Replacements in a nanobody against glycine cleavage system H protein

The target is the bacterial glycine cleavage system H protein.

Target sequence: MTTYYSEDHEWITVEGDTATLGITKHAADQLGEVVFIEQQDSGEEFEKGGEIGVIESVKAASEIYAPLDGEITEVNEDLADNPSALNEDPEGAAWIYKIKLSDSSQLEDLMDLDGYKALIG

Starting nanobody sequence: EVQLVESGGGVVQPGRSLRLSCAASGFTFSLSFMHWVRQAPGKGLEWIGNIWSRDITDYNPSLKSLVTISRDDSTNTLYLQMNSLRAEDTAIYYCARARTILGTGSYYLDYWGKGTLVTVSS

All structures and effects on binding described here are a computational model's presumably sensible guesses, and none has been measured.

Trial 1. What happens when the starting design takes the replacement Gly103Arg in its CDR3 loop?

Prediction: Gly103Arg makes the predicted affinity far lower. The glycine only brushes target Ala27, Gln30, Leu31 and Ser62, and with arginine the nanobody can no longer be placed reliably. A long, charged side chain may fit poorly against this partly nonpolar patch. The starting design remains the current lead.

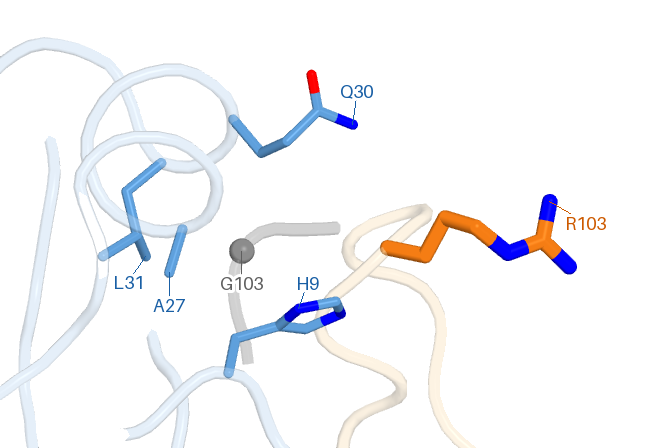
Gly103Arg is overlaid on the earlier pose near target His9, Ala27, Gln30 and Leu31, with the old residue gray, the new one orange and the target's residues blue. These views use one predicted model apiece and draw its polar contacts as dashes; the text goes by what most predictions agree on, which may be fewer bonds.

Trial 2. How does Ala98Asn, also in CDR3, affect the design?

Prediction: With Ala98Asn, the modelled interaction is about as strong as before. Alanine grazes target Glu63 and Tyr65, whereas asparagine forms a hydrogen bond to Glu63. Binder Thr100 meanwhile loses its hydrogen bond to that glutamate's backbone, so gain and loss may cancel. The replacement is not kept.

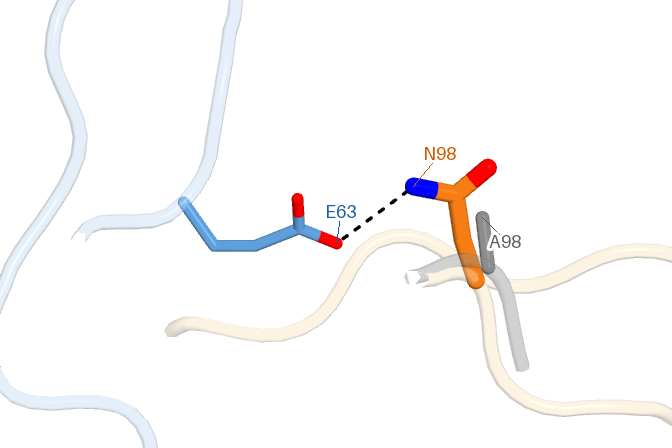
Ala98Asn is shown beside target Glu63.

Trial 3. What does Arg99Met do in CDR3?

Prediction: The Arg99Met variant is predicted to bind far worse and is dropped. Arginine forms a salt bridge with target Asp8, donates a hydrogen bond to the backbone of target Gly49 and lies against target Tyr65. Methionine is long and flexible but can make neither polar contact, which may be why the variant has no dependable pose.

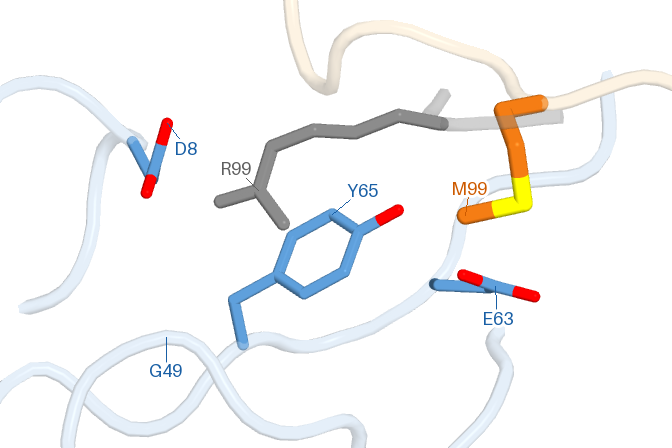
Arg99Met is shown with target Asp8, Gly49, Glu63 and Tyr65.

Trial 4. What about Arg99Gly at the same position?

Prediction: Predicted affinity is far lower with Arg99Gly, and the binding arrangement becomes uncertain. Glycine has no side chain to reach target Asp8, Gly49 or Tyr65, and it may also loosen the loop. The current lead keeps Arg99.

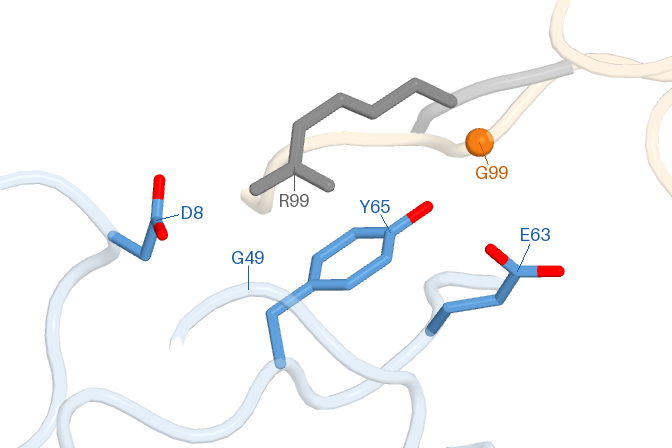
Arg99Gly is shown with target Asp8, Gly49, Glu63 and Tyr65.

Trial 5. How does the design respond to Thr28Lys in CDR1?

Prediction: Thr28Lys leaves predicted affinity essentially unchanged and is not carried forward. Threonine skims target Gln40 and Glu51, while lysine reaches target Glu44 to form a salt bridge. Binder Leu102 also gains contact with target His9. A salt bridge at the edge of an interface often adds little because water competes for both charges, and that may apply here.

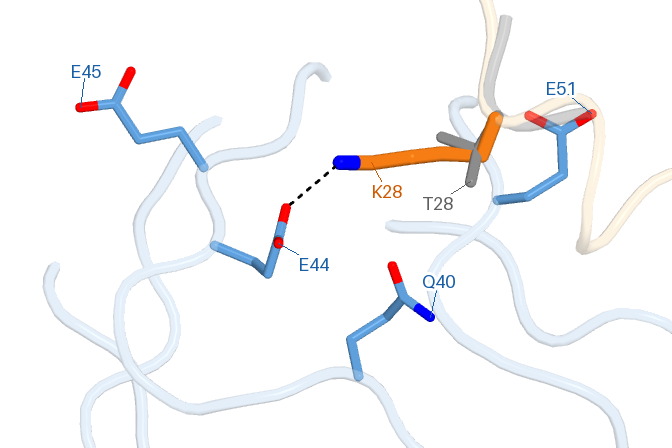
Thr28Lys appears near target Gln40, Glu44, Glu45 and Glu51.

Trial 6. What follows from combining Thr28Val in CDR1 with Leu102Ile in CDR3?

Prediction: The modelled interaction gets stronger with Thr28Val and Leu102Ile, and both enter the current lead. Valine, like threonine, has only glancing contact with target Gln40 and Glu51. Isoleucine keeps leucine's packing against target Ala27 and Leu31 and adds target His9 and Ser62. Branching nearer the backbone may suit this patch, although neither replacement is tried alone and the credit cannot be assigned.

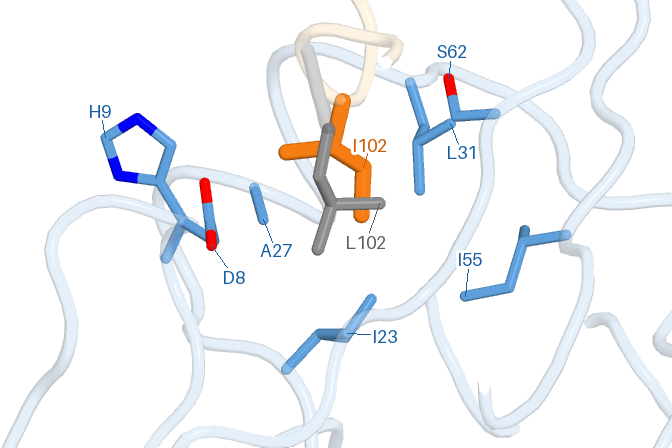
Leu102Ile is shown among target Asp8, His9, Ile23, Ala27, Leu31, Ile55 and Ser62.

Trial 7. What is the effect of Gly103Val in CDR3?

Prediction: Gly103Val gives higher predicted affinity and joins the current lead. Before the replacement, the glycine backbone forms a hydrogen bond with target Ser62. Valine instead rests against target His9, Ala27 and Gln30, and binder Thr100 rearranges its hydrogen bonds around target Glu63 and Tyr65. Set beside the arginine tried earlier, this suggests room by the target's helix for a compact nonpolar group.

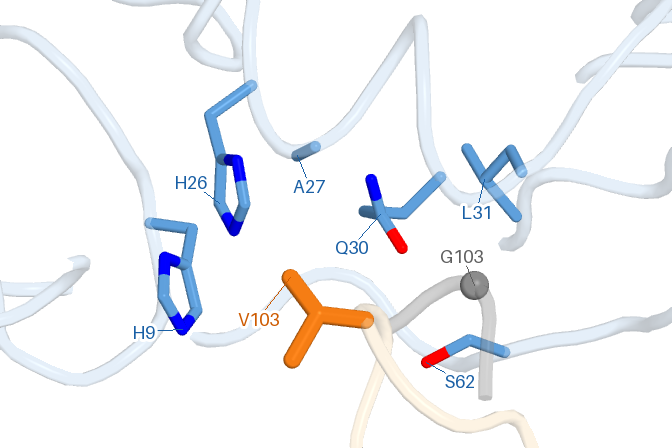
Gly103Val is shown with target His9, His26, Ala27, Gln30, Leu31 and Ser62.

Trial 8. How does Ile101Tyr fare in the same loop?

Prediction: With Ile101Tyr the nanobody is predicted to bind worse, so isoleucine stays. Either side chain makes only marginal contact with target Ser62, which does not explain the result. The effect may be indirect, since binder Val103 loses its packing against target Ala27 and binder Thr100 shifts its hydrogen bonding around target Ser62 and Glu63.

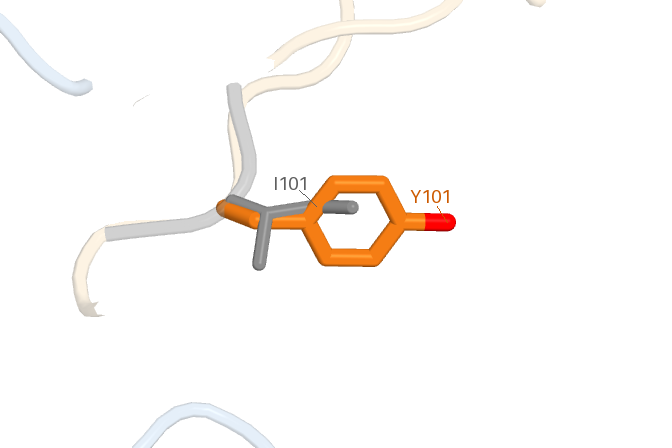
Ile101Tyr is shown with no target residue near enough to be drawn.

Trial 9. What comes of Arg97Asn at the start of CDR3?

Prediction: Arg97Asn makes the modelled interaction much weaker and is discarded. Arginine forms a salt bridge with target Glu51, and the asparagine variant has no trustworthy placement on the target. The shorter, neutral side chain probably lacks both the reach and the charge for that pairing.

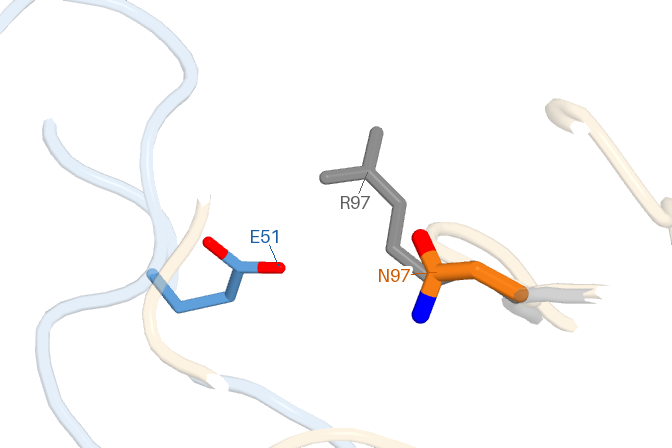
Arg97Asn is overlaid on the earlier pose beside target Glu51.

Trial 10. What happens when CDR1 takes both Val28Pro and Phe33Trp?

Prediction: Together, Val28Pro and Phe33Trp give much lower predicted affinity, and neither is kept. Proline settles against target Glu51, which valine hardly reaches. Tryptophan makes a backbone hydrogen bond to target Glu63 but loses phenylalanine's packing across target Val54, Ala61, Ser62 and Glu63, and the hydrogen bonds of binder Thr100 shift. The larger ring may not fit these strands, or proline may distort the loop. The pair cannot separate these explanations.

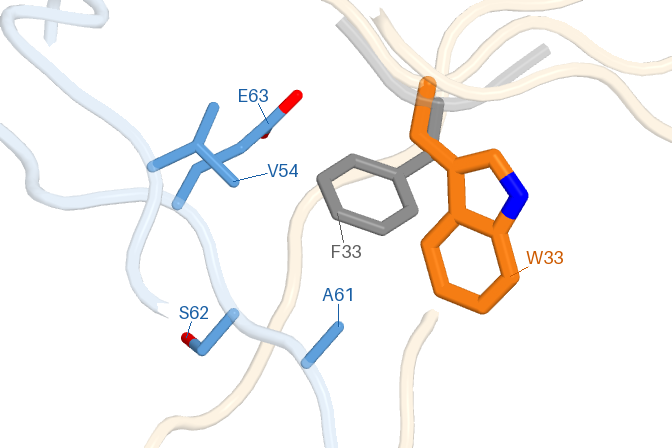
Phe33Trp is shown with target Val54, Ala61, Ser62 and Glu63.

Trial 11. What does Leu31Lys do in the binder's CDR1?

Prediction: The Leu31Lys variant is predicted to bind much worse and is set aside. Leucine nestles among target Glu38, Gln40, Glu51, Ile52, Gly53 and Val54, whereas no clear pose emerges with lysine. The glutamates might seem to invite a positive charge, but the site probably rewards nonpolar packing, and burying a charge is costly.

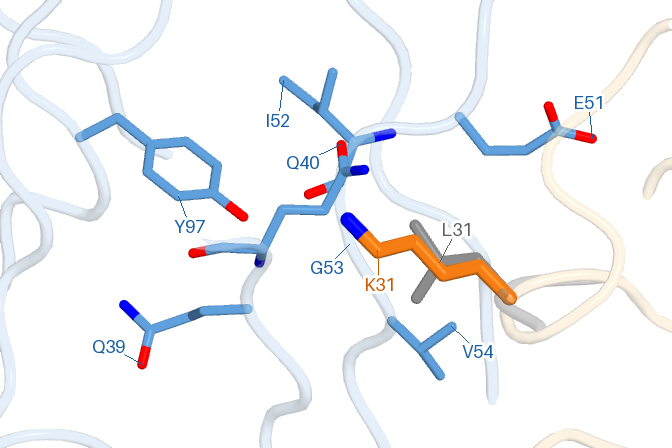
Binder Leu31Lys is overlaid on the earlier pose among target Gln39, Gln40, Glu51, Ile52, Gly53, Val54 and Tyr97.

Trial 12. How do Ser32Thr in CDR1 and Thr100Ala in CDR3 act together?

Prediction: The modelled interaction gets far weaker with Ser32Thr and Thr100Ala, so the current lead stands. Binder position 32 keeps its hydrogen bond to target Glu51. Alanine retains the packing against target Ser62 and the backbone bonds to target Glu63 and Tyr65, but lacks threonine's side-chain hydrogen bond to Glu63. New hydrogen bonds from the binder's Phe33 backbone to target Glu63, and from binder Ser53 to target Glu56, do not compensate. The missing hydroxyl is a plausible cause, though the added methyl at position 32 cannot be ruled out.

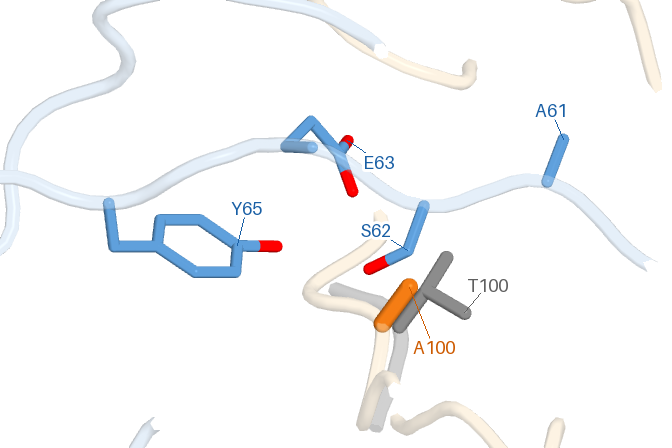
Thr100Ala is shown with target Ala61, Ser62, Glu63 and Tyr65.

Trial 13. What is the effect of Trp52Arg in CDR2?

Prediction: With Trp52Arg the nanobody is predicted to bind better, and this variant becomes the current lead. Tryptophan lies against target Glu56 and Ala61. Arginine preserves the contact with the alanine and forms a salt bridge with the glutamate. The gain probably comes from matching that charge while retaining some packing.

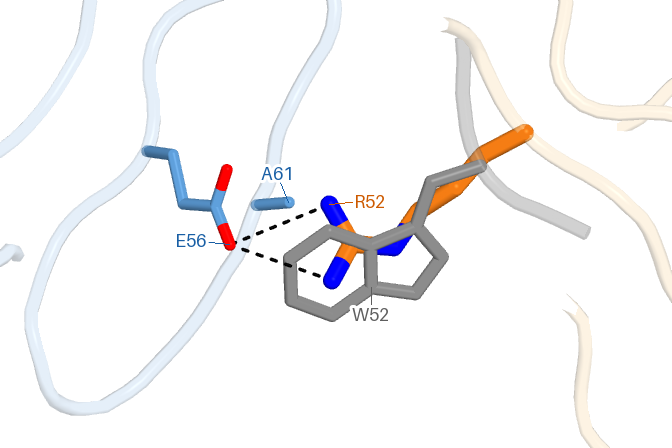
Trp52Arg is shown beside target Glu56 and Ala61.

Trial 14. What results from pairing Arg52Lys in CDR2 with Arg99Ile in CDR3?

Prediction: Predicted affinity is far lower with Arg52Lys and Arg99Ile, and both are rejected. The complex is too uncertain for its contacts to be read. Lysine could in principle still pair with target Glu56, but isoleucine cannot reproduce arginine's bonds to target Asp8 and Gly49. Earlier trials at position 99 suggest that this loss could be enough, while the effect of Arg52Lys alone is unknown.

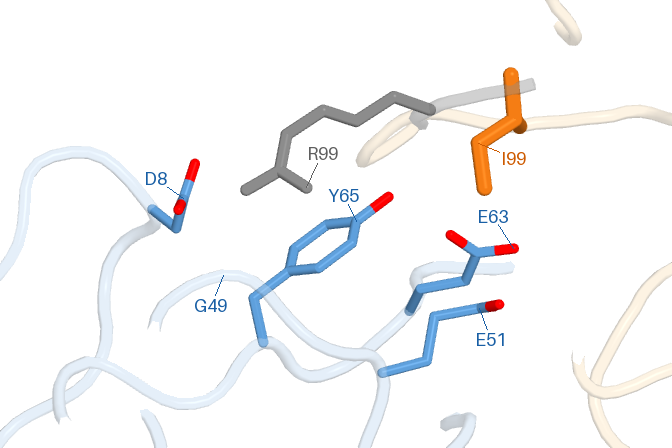
Arg99Ile is shown with target Asp8, Gly49, Glu51, Glu63 and Tyr65.

Trial 15. How does the design respond to Leu31Val in the binder's CDR1?

Prediction: Leu31Val leaves the modelled interaction much weaker, so leucine stays. Valine still meets target Glu38, Glu51 and Val54 but no longer sits against target Gln40, Ile52 and Gly53. Binder Ser53 also loses its hydrogen bond to target Glu38. Nonpolar character alone seems insufficient, and the site apparently needs leucine's length and shape too.

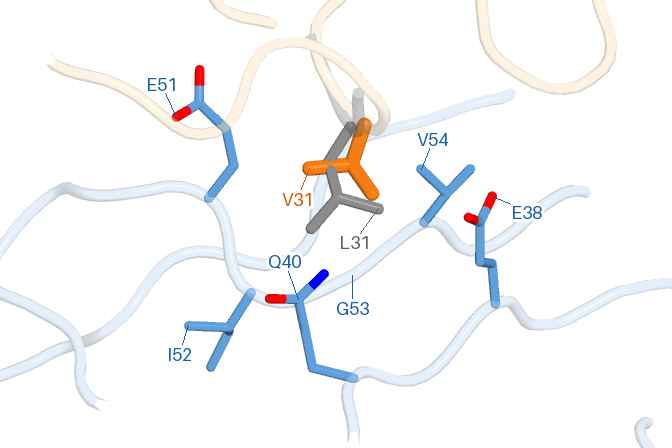
Binder Leu31Val is shown among target Glu38, Gln40, Glu51, Ile52, Gly53 and Val54.

Trial 16. What does Ile102Glu do in CDR3?

Prediction: The Ile102Glu variant is predicted to bind far worse and is not kept. Glutamate holds on to target His9 but gives up isoleucine's packing against target Ala27, Leu31 and Ser62. Contacts also shift at binder Ser53, Thr100 and Val103. A carboxylate probably gains too little on this largely nonpolar patch to repay the cost of shedding water.

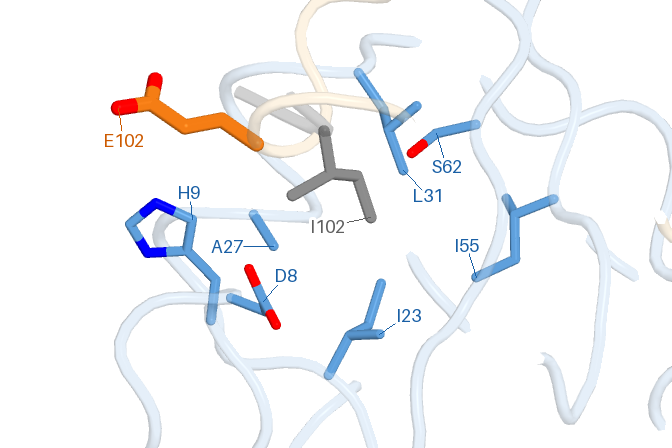
Ile102Glu is shown among target Asp8, His9, Ile23, Ala27, Leu31, Ile55 and Ser62.

Trial 17. What happens with Arg99Lys in CDR3?

Prediction: Predicted affinity stays about level with Arg99Lys, and the current lead retains arginine. Lysine keeps the salt bridge with target Asp8 and the packing against target Tyr65, but drops the hydrogen bond to target Gly49. Since every variant with an uncharged residue here fares far worse, the positive charge appears to matter more than that hydrogen bond.

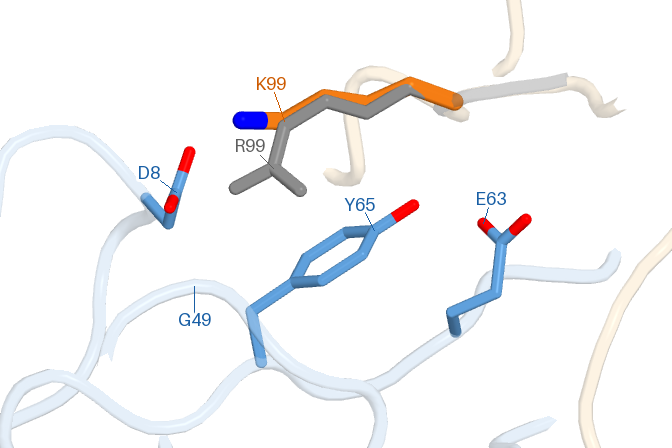
Arg99Lys is shown with target Asp8, Gly49, Glu63 and Tyr65.

The best design overall comes from trial 13 and carries Thr28Val, Trp52Arg, Leu102Ile and Gly103Val. It is predicted to bind far better than the starting nanobody, and its interface is modelled with confidence.

Final sequence: EVQLVESGGGVVQPGRSLRLSCAASGFVFSLSFMHWVRQAPGKGLEWIGNIRSRDITDYNPSLKSLVTISRDDSTNTLYLQMNSLRAEDTAIYYCARARTIIVTGSYYLDYWGKGTLVTVSS

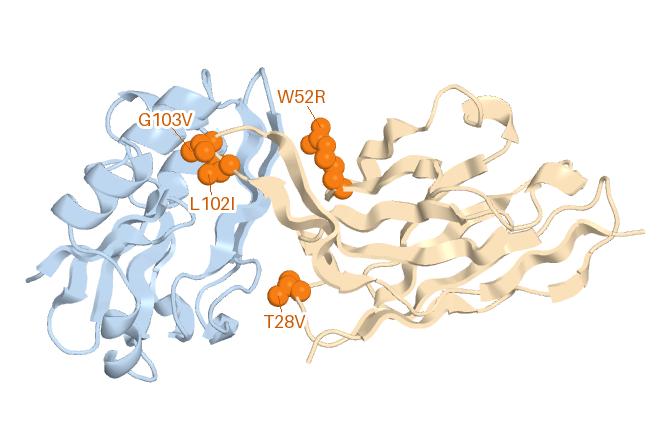
The whole final complex is shown with the target pale blue, the binder pale orange and the side chains that differ from the start as orange spheres.

The predictions favor a binder that meets specific acidic residues on this target with long, positive side chains. Binder Arg52 pairs with target Glu56, binder Arg97 with target Glu51, and arginine or lysine at binder position 99 with target Asp8. Placement matters, since a salt bridge from binder position 28 brings no clear gain.

They also favor closely fitted nonpolar side chains: binder Leu31 and Phe33 against the target's strands, and binder Ile102 and Val103 against target His9 and the helix around target Ala27. Binder Thr100 hydrogen bonds along the target strand bearing Glu63 and Tyr65, although the case for keeping it, as for Phe33, rests on paired replacements.

The changes to avoid in the binder, by these predictions, are removing the positive charge at 97 or 99, putting charged residues at 31, 102 or 103, shortening Leu31, and introducing a bulky ring at 101 or possibly a larger one at 33.